# Editing a minibinder against a universal stress protein

The target is a universal stress protein from Loigolactobacillus, or possibly one domain of it: MVEKVQEYQTILVGIDGSEQAKKAFEKAVETAERNKAKLIIAYVVENQAYTTADFASTGVEIAVTDVADQKRMLQGYLEKAKKVGIKEVQTVLAFGSPRQLMSRQLPKQYHIDLIIVGQSGLNAVERFMMGSVSAAITRDAPCDVLIVRSK

The starting design is a 71-residue minibinder: MEILRVSDIPADDDEELYLFLRLPDGRLAAAFDVNTGEVRPYPDFDVSVLSLERDEDGRIVSAEFAVRPRR

Folding the sequences together gives this model.
Amino acid sequence: MVEKVQEYQTILVGIDGSEQAKKAFEKAVETAERNKAKLIIAYVVENQAYTTADFASTGVEIAVTDVADQKRMLQGYLEKAKKVGIKEVQTVLAFGSPRQLMSRQLPKQYHIDLIIVGQSGLNAVERFMMGSVSAAITRDAPCDVLIVRSK
Amino acid sequence: MEILRVSDIPADDDEELYLFLRLPDGRLAAAFDVNTGEVRPYPDFDVSVLSLERDEDGRIVSAEFAVRPRR
Repeated sequence: MVEKVQEYQTILVGIDGSEQAKKAFEKAVETAERNKAKLIIAYVVENQAYTTADFASTGVEIAVTDVADQKRMLQGYLEKAKKVGIKEVQTVLAFGSPRQLMSRQLPKQYHIDLIIVGQSGLNAVERFMMGSVSAAITRDAPCDVLIVRSK
Repeated sequence: MEILRVSDIPADDDEELYLFLRLPDGRLAAAFDVNTGEVRPYPDFDVSVLSLERDEDGRIVSAEFAVRPRR
């Protein structure tokens, strides 16, 4: 019996421009390739406390600049994943709470069965420890979570 | 008793890799250190590693776990 169990058919990876997120992306591509899985590459723009005045005077310029940079970053990751040979890959630029989007909205929308996120090893002296955002995603997600932590 | 199988694991010595495994009903069962093979069961469960498959470099590429409710 050939048991080619694709336990992970759709993988969500969160990126934010950090080195930890870059490492998480590399693991996500490797995992997607091995599982022949679809890869969803998400950048979550956290809604900071913009007031109406701040938004009107500076937020438009910031939002335009941030979106262009985030879109360029996502396009670069998309191209990297395609170059490795990932056949089904797409990007998502989402706005809101990283915890809610990564653990609930995106997994429901895309039927995610594995979430991959990076985190810094700072303040993590004990094995299996997670930062508060990573712990919340792991607790709230409807599926397995792979944490990629720098040493 | 539930059997959890994970295949095509992306082991790598450059990072710490912790895989948090859920039962089909959504409960968290265990945290698995992909590089070392160590498993830490969540409090309501006993977890045994049934098998670890390794590649030519000794890196874990798949694992199978038995998960039982703790009495």

The site centers on the target's last strand, Asp144 to Ser150, flanked by one helix carrying Lys27, Glu30 and Arg34 and another carrying Thr138. The binder's second strand pairs with it through backbone hydrogen bonds from Glu16, Tyr18, Phe20 and Arg22. All structures here are models, and every effect on binding is a computed estimate that no experiment has tested.

## 1. Arg5Lys+Glu15Lys+Arg22Ser+Asp33Gly

This mutant is predicted to be strongly deleterious relative to the starting design. Originally, binder Arg5 grazes target Glu7, Glu15 rests against target Lys23, Arg22 hydrogen-bonds to the target backbone, and Asp33 forms a salt bridge with target Arg127. The mutant cannot be placed reliably on the target, and no single edit can be blamed.

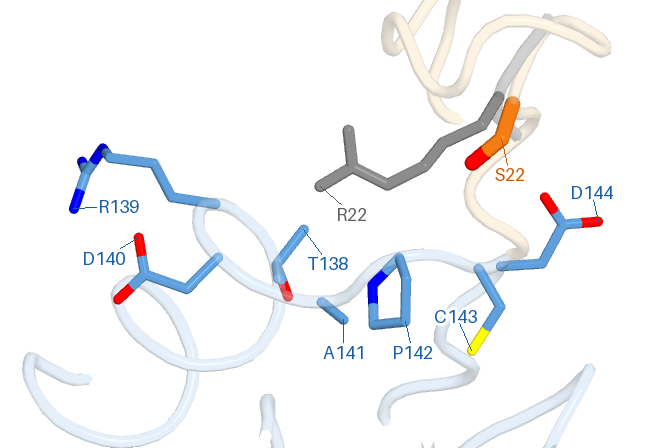
Arg22Ser is overlaid on the earlier pose near target Thr138 to Asp144, with the old side chain gray, the new one orange and target residues blue. Here and below, any dashes link polar atoms that lie close in one sampled model; the description keeps to bonds found in a majority of the models.

## 2. Phe20Arg

Phe20Arg is predicted to be highly deleterious. The binder's phenylalanine projects from the paired strand onto target Met130, Thr138 and Ile147. No dependable complex emerges with arginine, probably because this largely nonpolar patch suits an aromatic ring better than a charge.

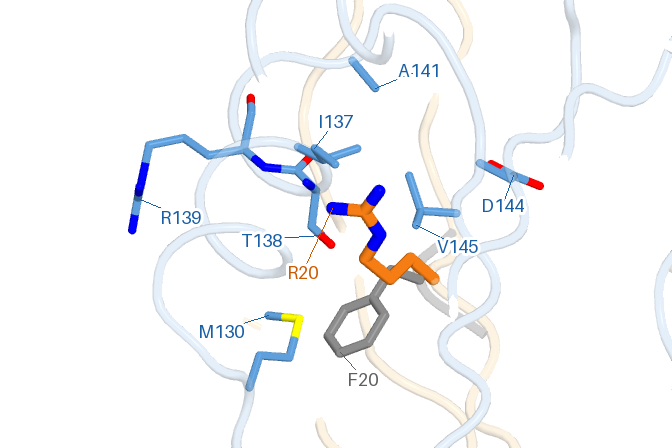
Phe20Arg is overlaid on the earlier pose beside target Met130, Thr138 and Val145.

## 3. Asp8Glu+Glu16Pro+Tyr18Arg+Leu21Phe

Together, these edits are predicted to be strongly deleterious. Beforehand, binder Asp8 touches target Arg34, Leu21 makes only glancing contact, and Glu16 and Tyr18 pair with target Arg149 and Ile147. The new binding mode is uncertain. Proline lacks a backbone amide hydrogen and could disrupt strand pairing, but its effect is not isolated.

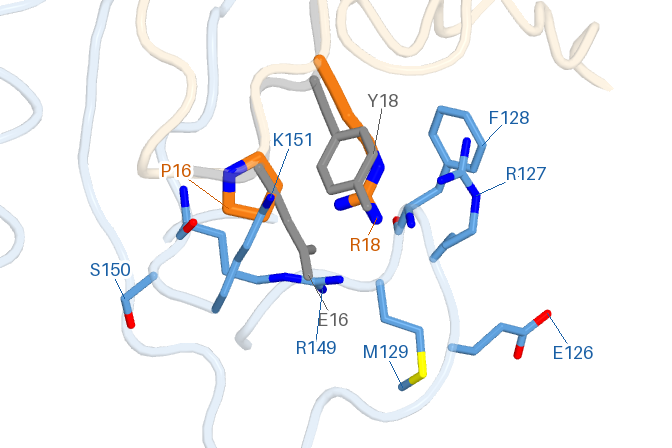
Tyr18Arg and Glu16Pro are superimposed on the earlier pose near target Arg127, Phe128 and Arg149.

## 4. Leu17Asp

A large deleterious effect is predicted for Leu17Asp. On the binder's paired strand, leucine lies against target Lys27 and Val148. Aspartate still touches Val148 and forms a salt bridge with Lys27, while binder Glu15 and Glu16 lose some packing. The charge pair apparently cannot replace leucine's hydrophobic fit.

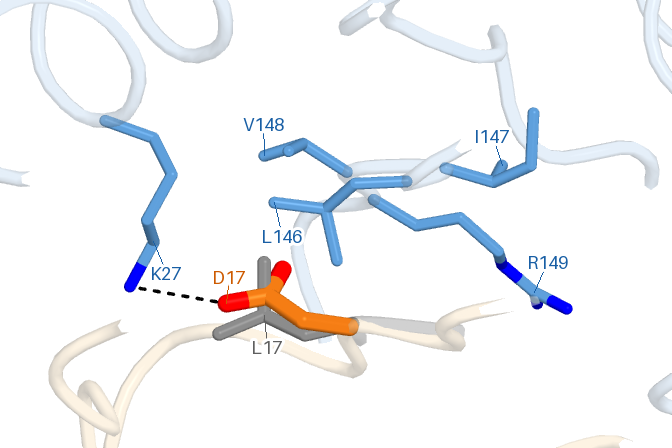
Leu17Asp is shown with target Lys27 and Val148.

## 5. Glu15Ala

Glu15Ala is predicted to be severely deleterious. Glutamate, at the start of the binder's second strand, leans on target Lys23, whereas the alanine mutant has no well-defined placement. Losing a negative charge near target lysines may matter, though this modest contact hardly explains so large an effect.

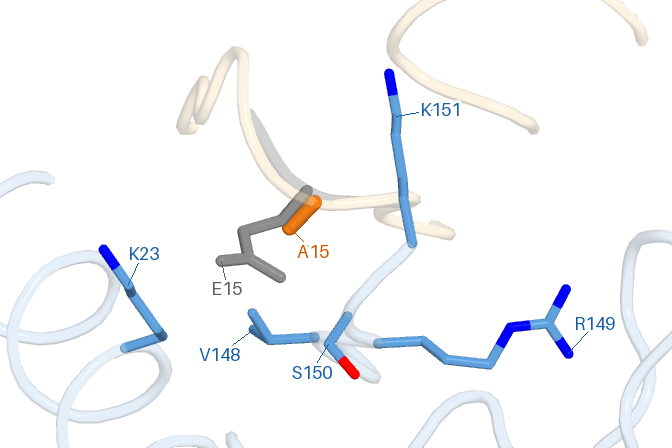
Glu15Ala is laid onto the earlier pose near target Lys23 and Lys151.

## 6. Ile9Asp

The prediction for Ile9Asp is strongly deleterious. Isoleucine sits in a binder loop without a persistent target contact. Aspartate ends up against target Glu30, and the binder shifts, losing packing with target Lys23, Arg34 and Arg127. Repulsion between the carboxylates is a plausible cause.

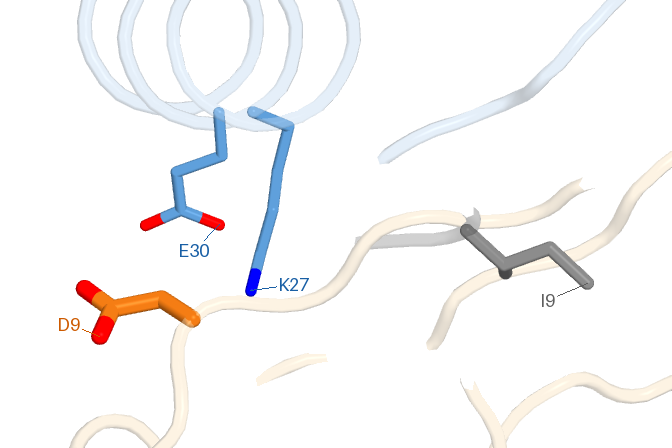
Ile9Asp appears near target Lys27 and Glu30, with the old binder laid onto the new pose.

## 7. Arg22Phe

This edit is predicted to be highly deleterious. Binder Arg22, on the paired strand, hydrogen-bonds to the backbone of target Thr138, Arg139, Ala141 and Cys143. The mutant gives no trustworthy complex, likely because a phenyl ring cannot donate hydrogen bonds to those carbonyls.

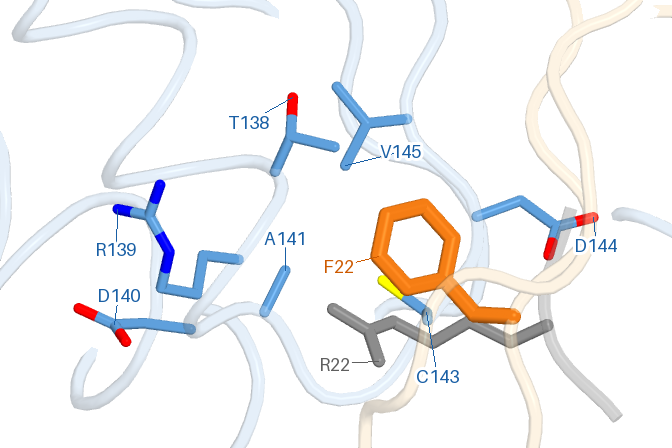
Arg22Phe is overlaid on the earlier pose near target Thr138, Arg139, Ala141 and Cys143.

## 8. Glu15Asp

Glu15Asp is predicted to be strongly deleterious. The shorter side chain trades packing against target Lys23 for a salt bridge with it and touches target Val148. Meanwhile, target Phe128 loses binder Asp33 and gains binder Phe20. These contacts leave the result unexplained, but charge alone seems insufficient here.

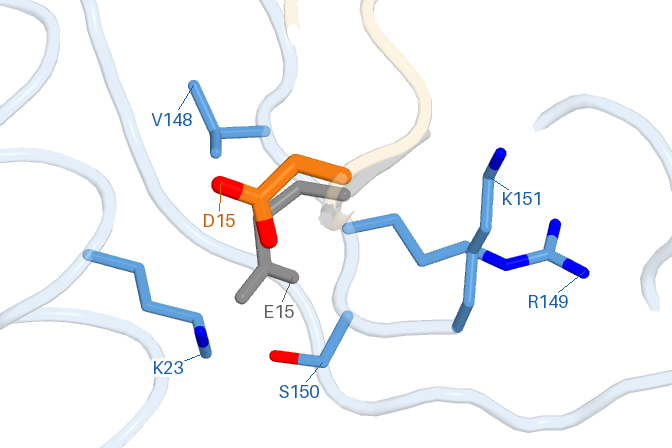
Glu15Asp is shown beside target Lys23 and Val148.

## 9. Leu28His

For Leu28His, the predicted effect is large and deleterious. Leucine reaches from a binder loop to target Thr138, and with histidine the binder's position becomes uncertain. A polar ring may fit poorly against the threonine's methyl group.

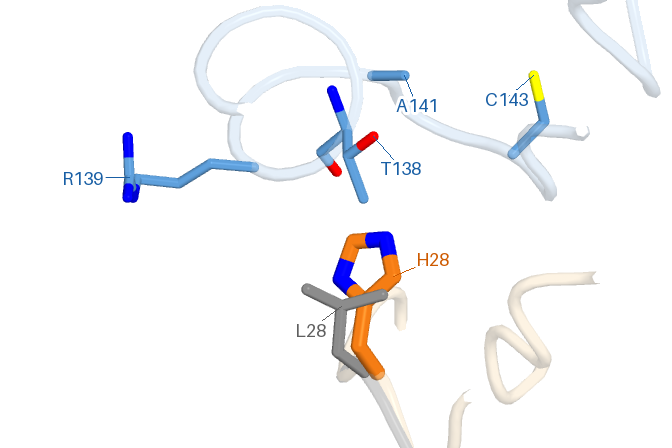
Leu28His is superimposed on the earlier pose near target Thr138 and Arg139.

## 10. Asp12Pro+Leu17Gly+Tyr18Gly+Leu19Ile

This combination is predicted to be severely deleterious. It removes binder Asp12's salt bridge to target Lys27 and alters strand residues that cover target Val148, Phe128 and Leu146. No reliable complex results. Consecutive glycines could loosen the strand, although the edits cannot be judged separately.

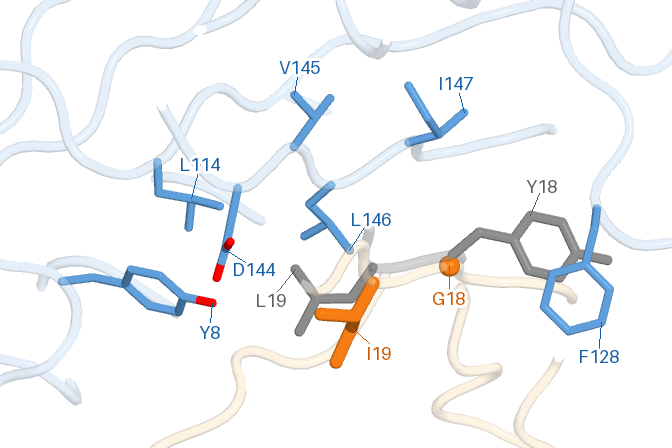
Tyr18Gly and Leu19Ile are laid onto the earlier pose near target Phe128, Leu146 and Ile147.

## 11. Leu17Tyr

Leu17Tyr is predicted to be strongly deleterious, so the starting design remains the best design so far. Leucine fits against target Lys27 and Val148, but the tyrosine mutant finds no convincing placement. Taken with Leu17Asp, this suggests a preference for a medium-sized aliphatic side chain.

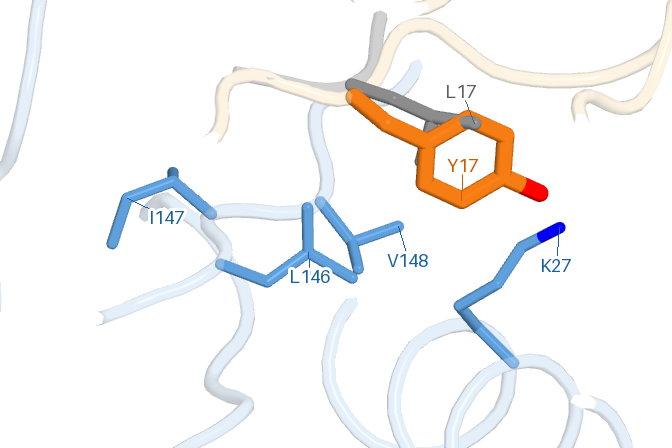
Leu17Tyr appears with target Lys27, Leu146 and Val148.

## 12. Pro10Arg

Pro10Arg is predicted to be beneficial and is carried forward. This binder loop position keeps its backbone hydrogen bond to target Lys27, while its packing moves from target Glu30 to Arg34. Binder Tyr18 gains contact with target Arg149, and binder Glu15 leaves target Lys23. The new packing, or a loop freed from proline's constraint, may outweigh the repulsion between neighboring arginines.

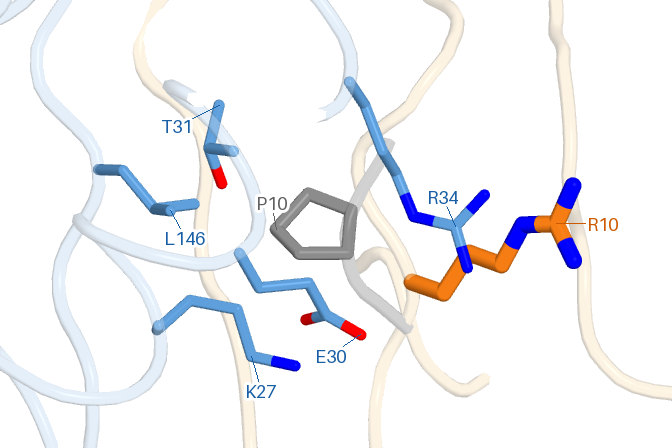
Pro10Arg is shown with target Lys27, Glu30 and Arg34.

## 13. Phe20Tyr

Added to Pro10Arg, Phe20Tyr is predicted to be beneficial and is retained. The ring keeps its contacts with target Met130, Thr138 and Ile147 and adds a hydrogen bond, presumably through its hydroxyl, to the backbone of target Phe128. Binder Ile3 also meets target Met1, and binder Arg5 and Val6 engage target Gln6, so the gain may not be purely local.

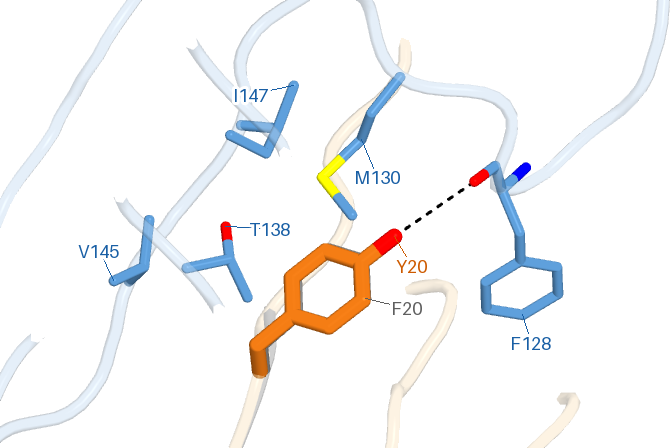
Phe20Tyr is shown among target Phe128, Met130, Thr138 and Ile147.

## 14. Leu17Tyr

On the best design so far, now Pro10Arg+Phe20Tyr, this edit is again predicted to be strongly deleterious. Tyrosine touches target Lys27 and Val148 as leucine does, but the binder's N-terminal segment loses contacts with target Val2, Lys4 and Gln6. The larger ring may disturb how the binder sits.

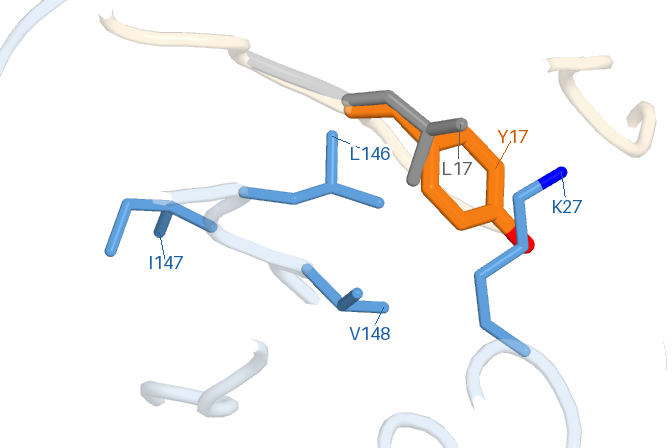
Leu17Tyr is drawn beside target Lys27 and Val148.

## 15. Asp8Gly+Tyr18His+Leu19Val+Leu21Met

This mutant is predicted to be beneficial, and all four edits join the best design so far. Binder His18 keeps the backbone bond to target Ile147 but gives up tyrosine's packing against target Arg127, Phe128 and Arg149. Binder positions 8, 19 and 21 draw back from target Asn35, Leu146 and Gln6, respectively.

Some N-terminal contacts also disappear, but binder Ser7 now lies against target Tyr8 and hydrogen-bonds to target Asn35. Smaller or more flexible side chains may let it settle there, though no individual edit can take the credit.

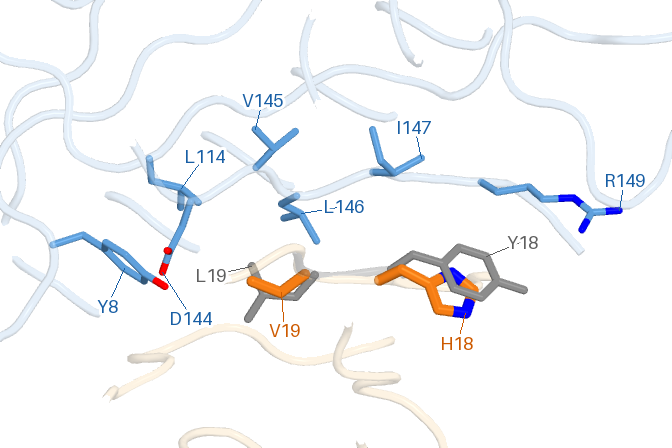
Tyr18His and Leu19Val appear with target Tyr8, Leu146, Ile147 and Arg149.

## 16. Arg5Tyr

Arg5Tyr is predicted to be highly deleterious. Arginine, on the binder's first strand, rests against target Val5, while tyrosine leaves the complex poorly defined. A rigid ring may fit less readily there, but this contact alone does not explain the size of the loss.

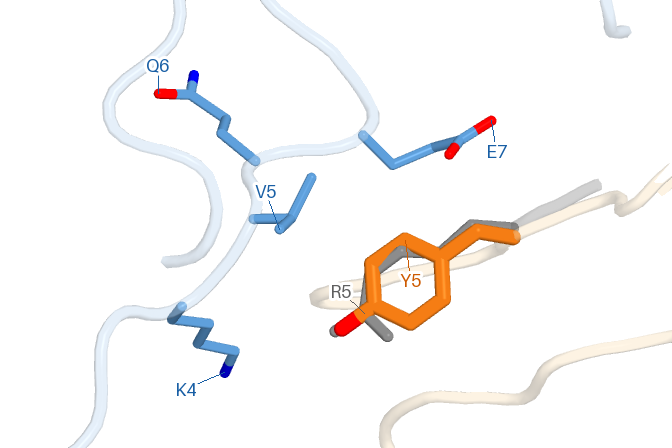
Arg5Tyr is shown near target Lys4 to Glu7.

## 17. Glu16Thr

The predicted effect of Glu16Thr is neutral, and glutamate stays. Threonine preserves backbone pairing with target Arg149 but loses the salt bridge to it and the contact with target Lys151. This strand position appears to contribute mainly through its backbone.

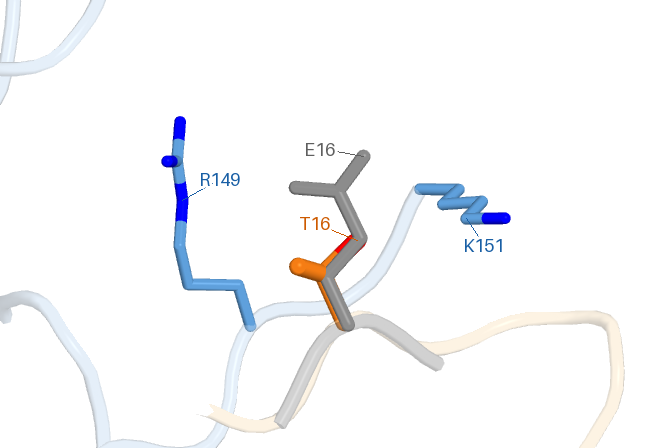
Glu16Thr is drawn with target Arg149 and Lys151.

## 18. Tyr20Phe

This reversal is predicted to be neutral, and tyrosine stays. Phenylalanine loses contact with target Met130 but still covers target Thr138 and Ile147 and pairs with target Val145. Tyrosine's hydrogen bond to target Phe128 is already absent from the best design so far, which may be why the hydroxyl now matters little.

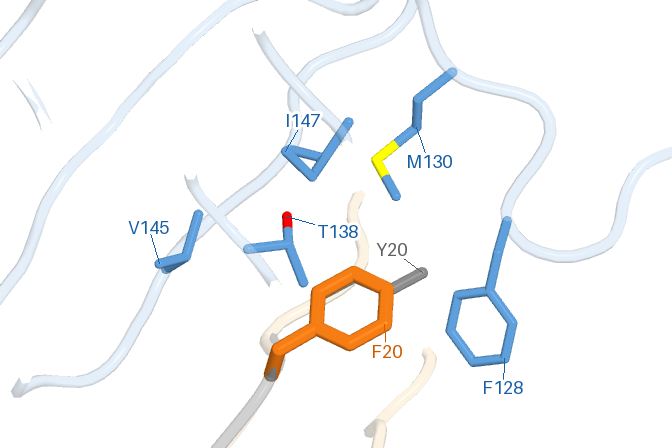
Tyr20Phe is shown among target Phe128, Met130, Thr138 and Ile147.

## The final design and what the target favors

The best design overall is mutant 15: MEILRVSGIRADDDEELHVYMRLPDGRLAAAFDVNTGEVRPYPDFDVSVLSLERDEDGRIVSAEFAVRPRR

It carries Asp8Gly+Pro10Arg+Tyr18His+Leu19Val+Phe20Tyr+Leu21Met. Together these edits are predicted to be strongly beneficial relative to the start, and the interface is modeled with confidence.

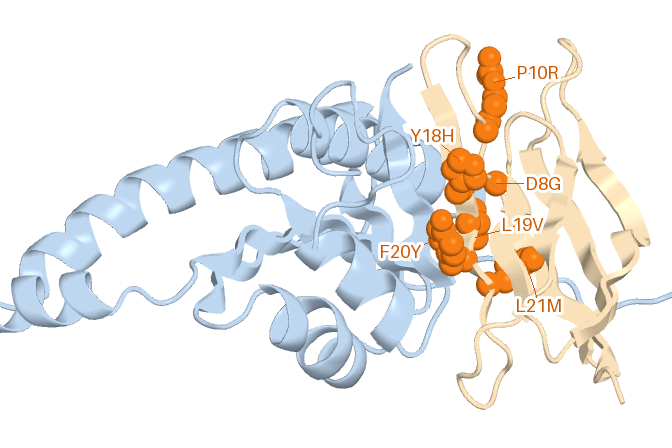
The final complex shows the target in pale blue and the binder in pale orange, with side chains that differ from the start as orange spheres.

The predictions favor a binder strand that pairs with target Asp144 to Arg149 through the backbone of positions 16, 18, 20 and 22. Along it, they favor leucine at 17 against target Lys27, Leu146 and Val148, phenylalanine or tyrosine at 20 over target Thr138 and Ile147, and arginine at 22 to reach the target's backbone carbonyls. Glutamate is preferred at 15, where it ends up in a salt bridge with target Lys27. Position 16 tolerates threonine, and 18 accepts histidine alongside other edits.

Around that strand, the favored binder has Arg5 against target Val5, Ser7 bonded to target Asn35, Ile9 against target Leu146, Arg10 along target Arg34, and leucine at 28. The predictions argue against aspartate at 9 or 17, arginine at 20, a shorter side chain at 15, and aromatic rings at 5, 17, 22 or 28. A new salt bridge is not enough to improve predicted binding when it comes with a change in side-chain shape at 15 or 17.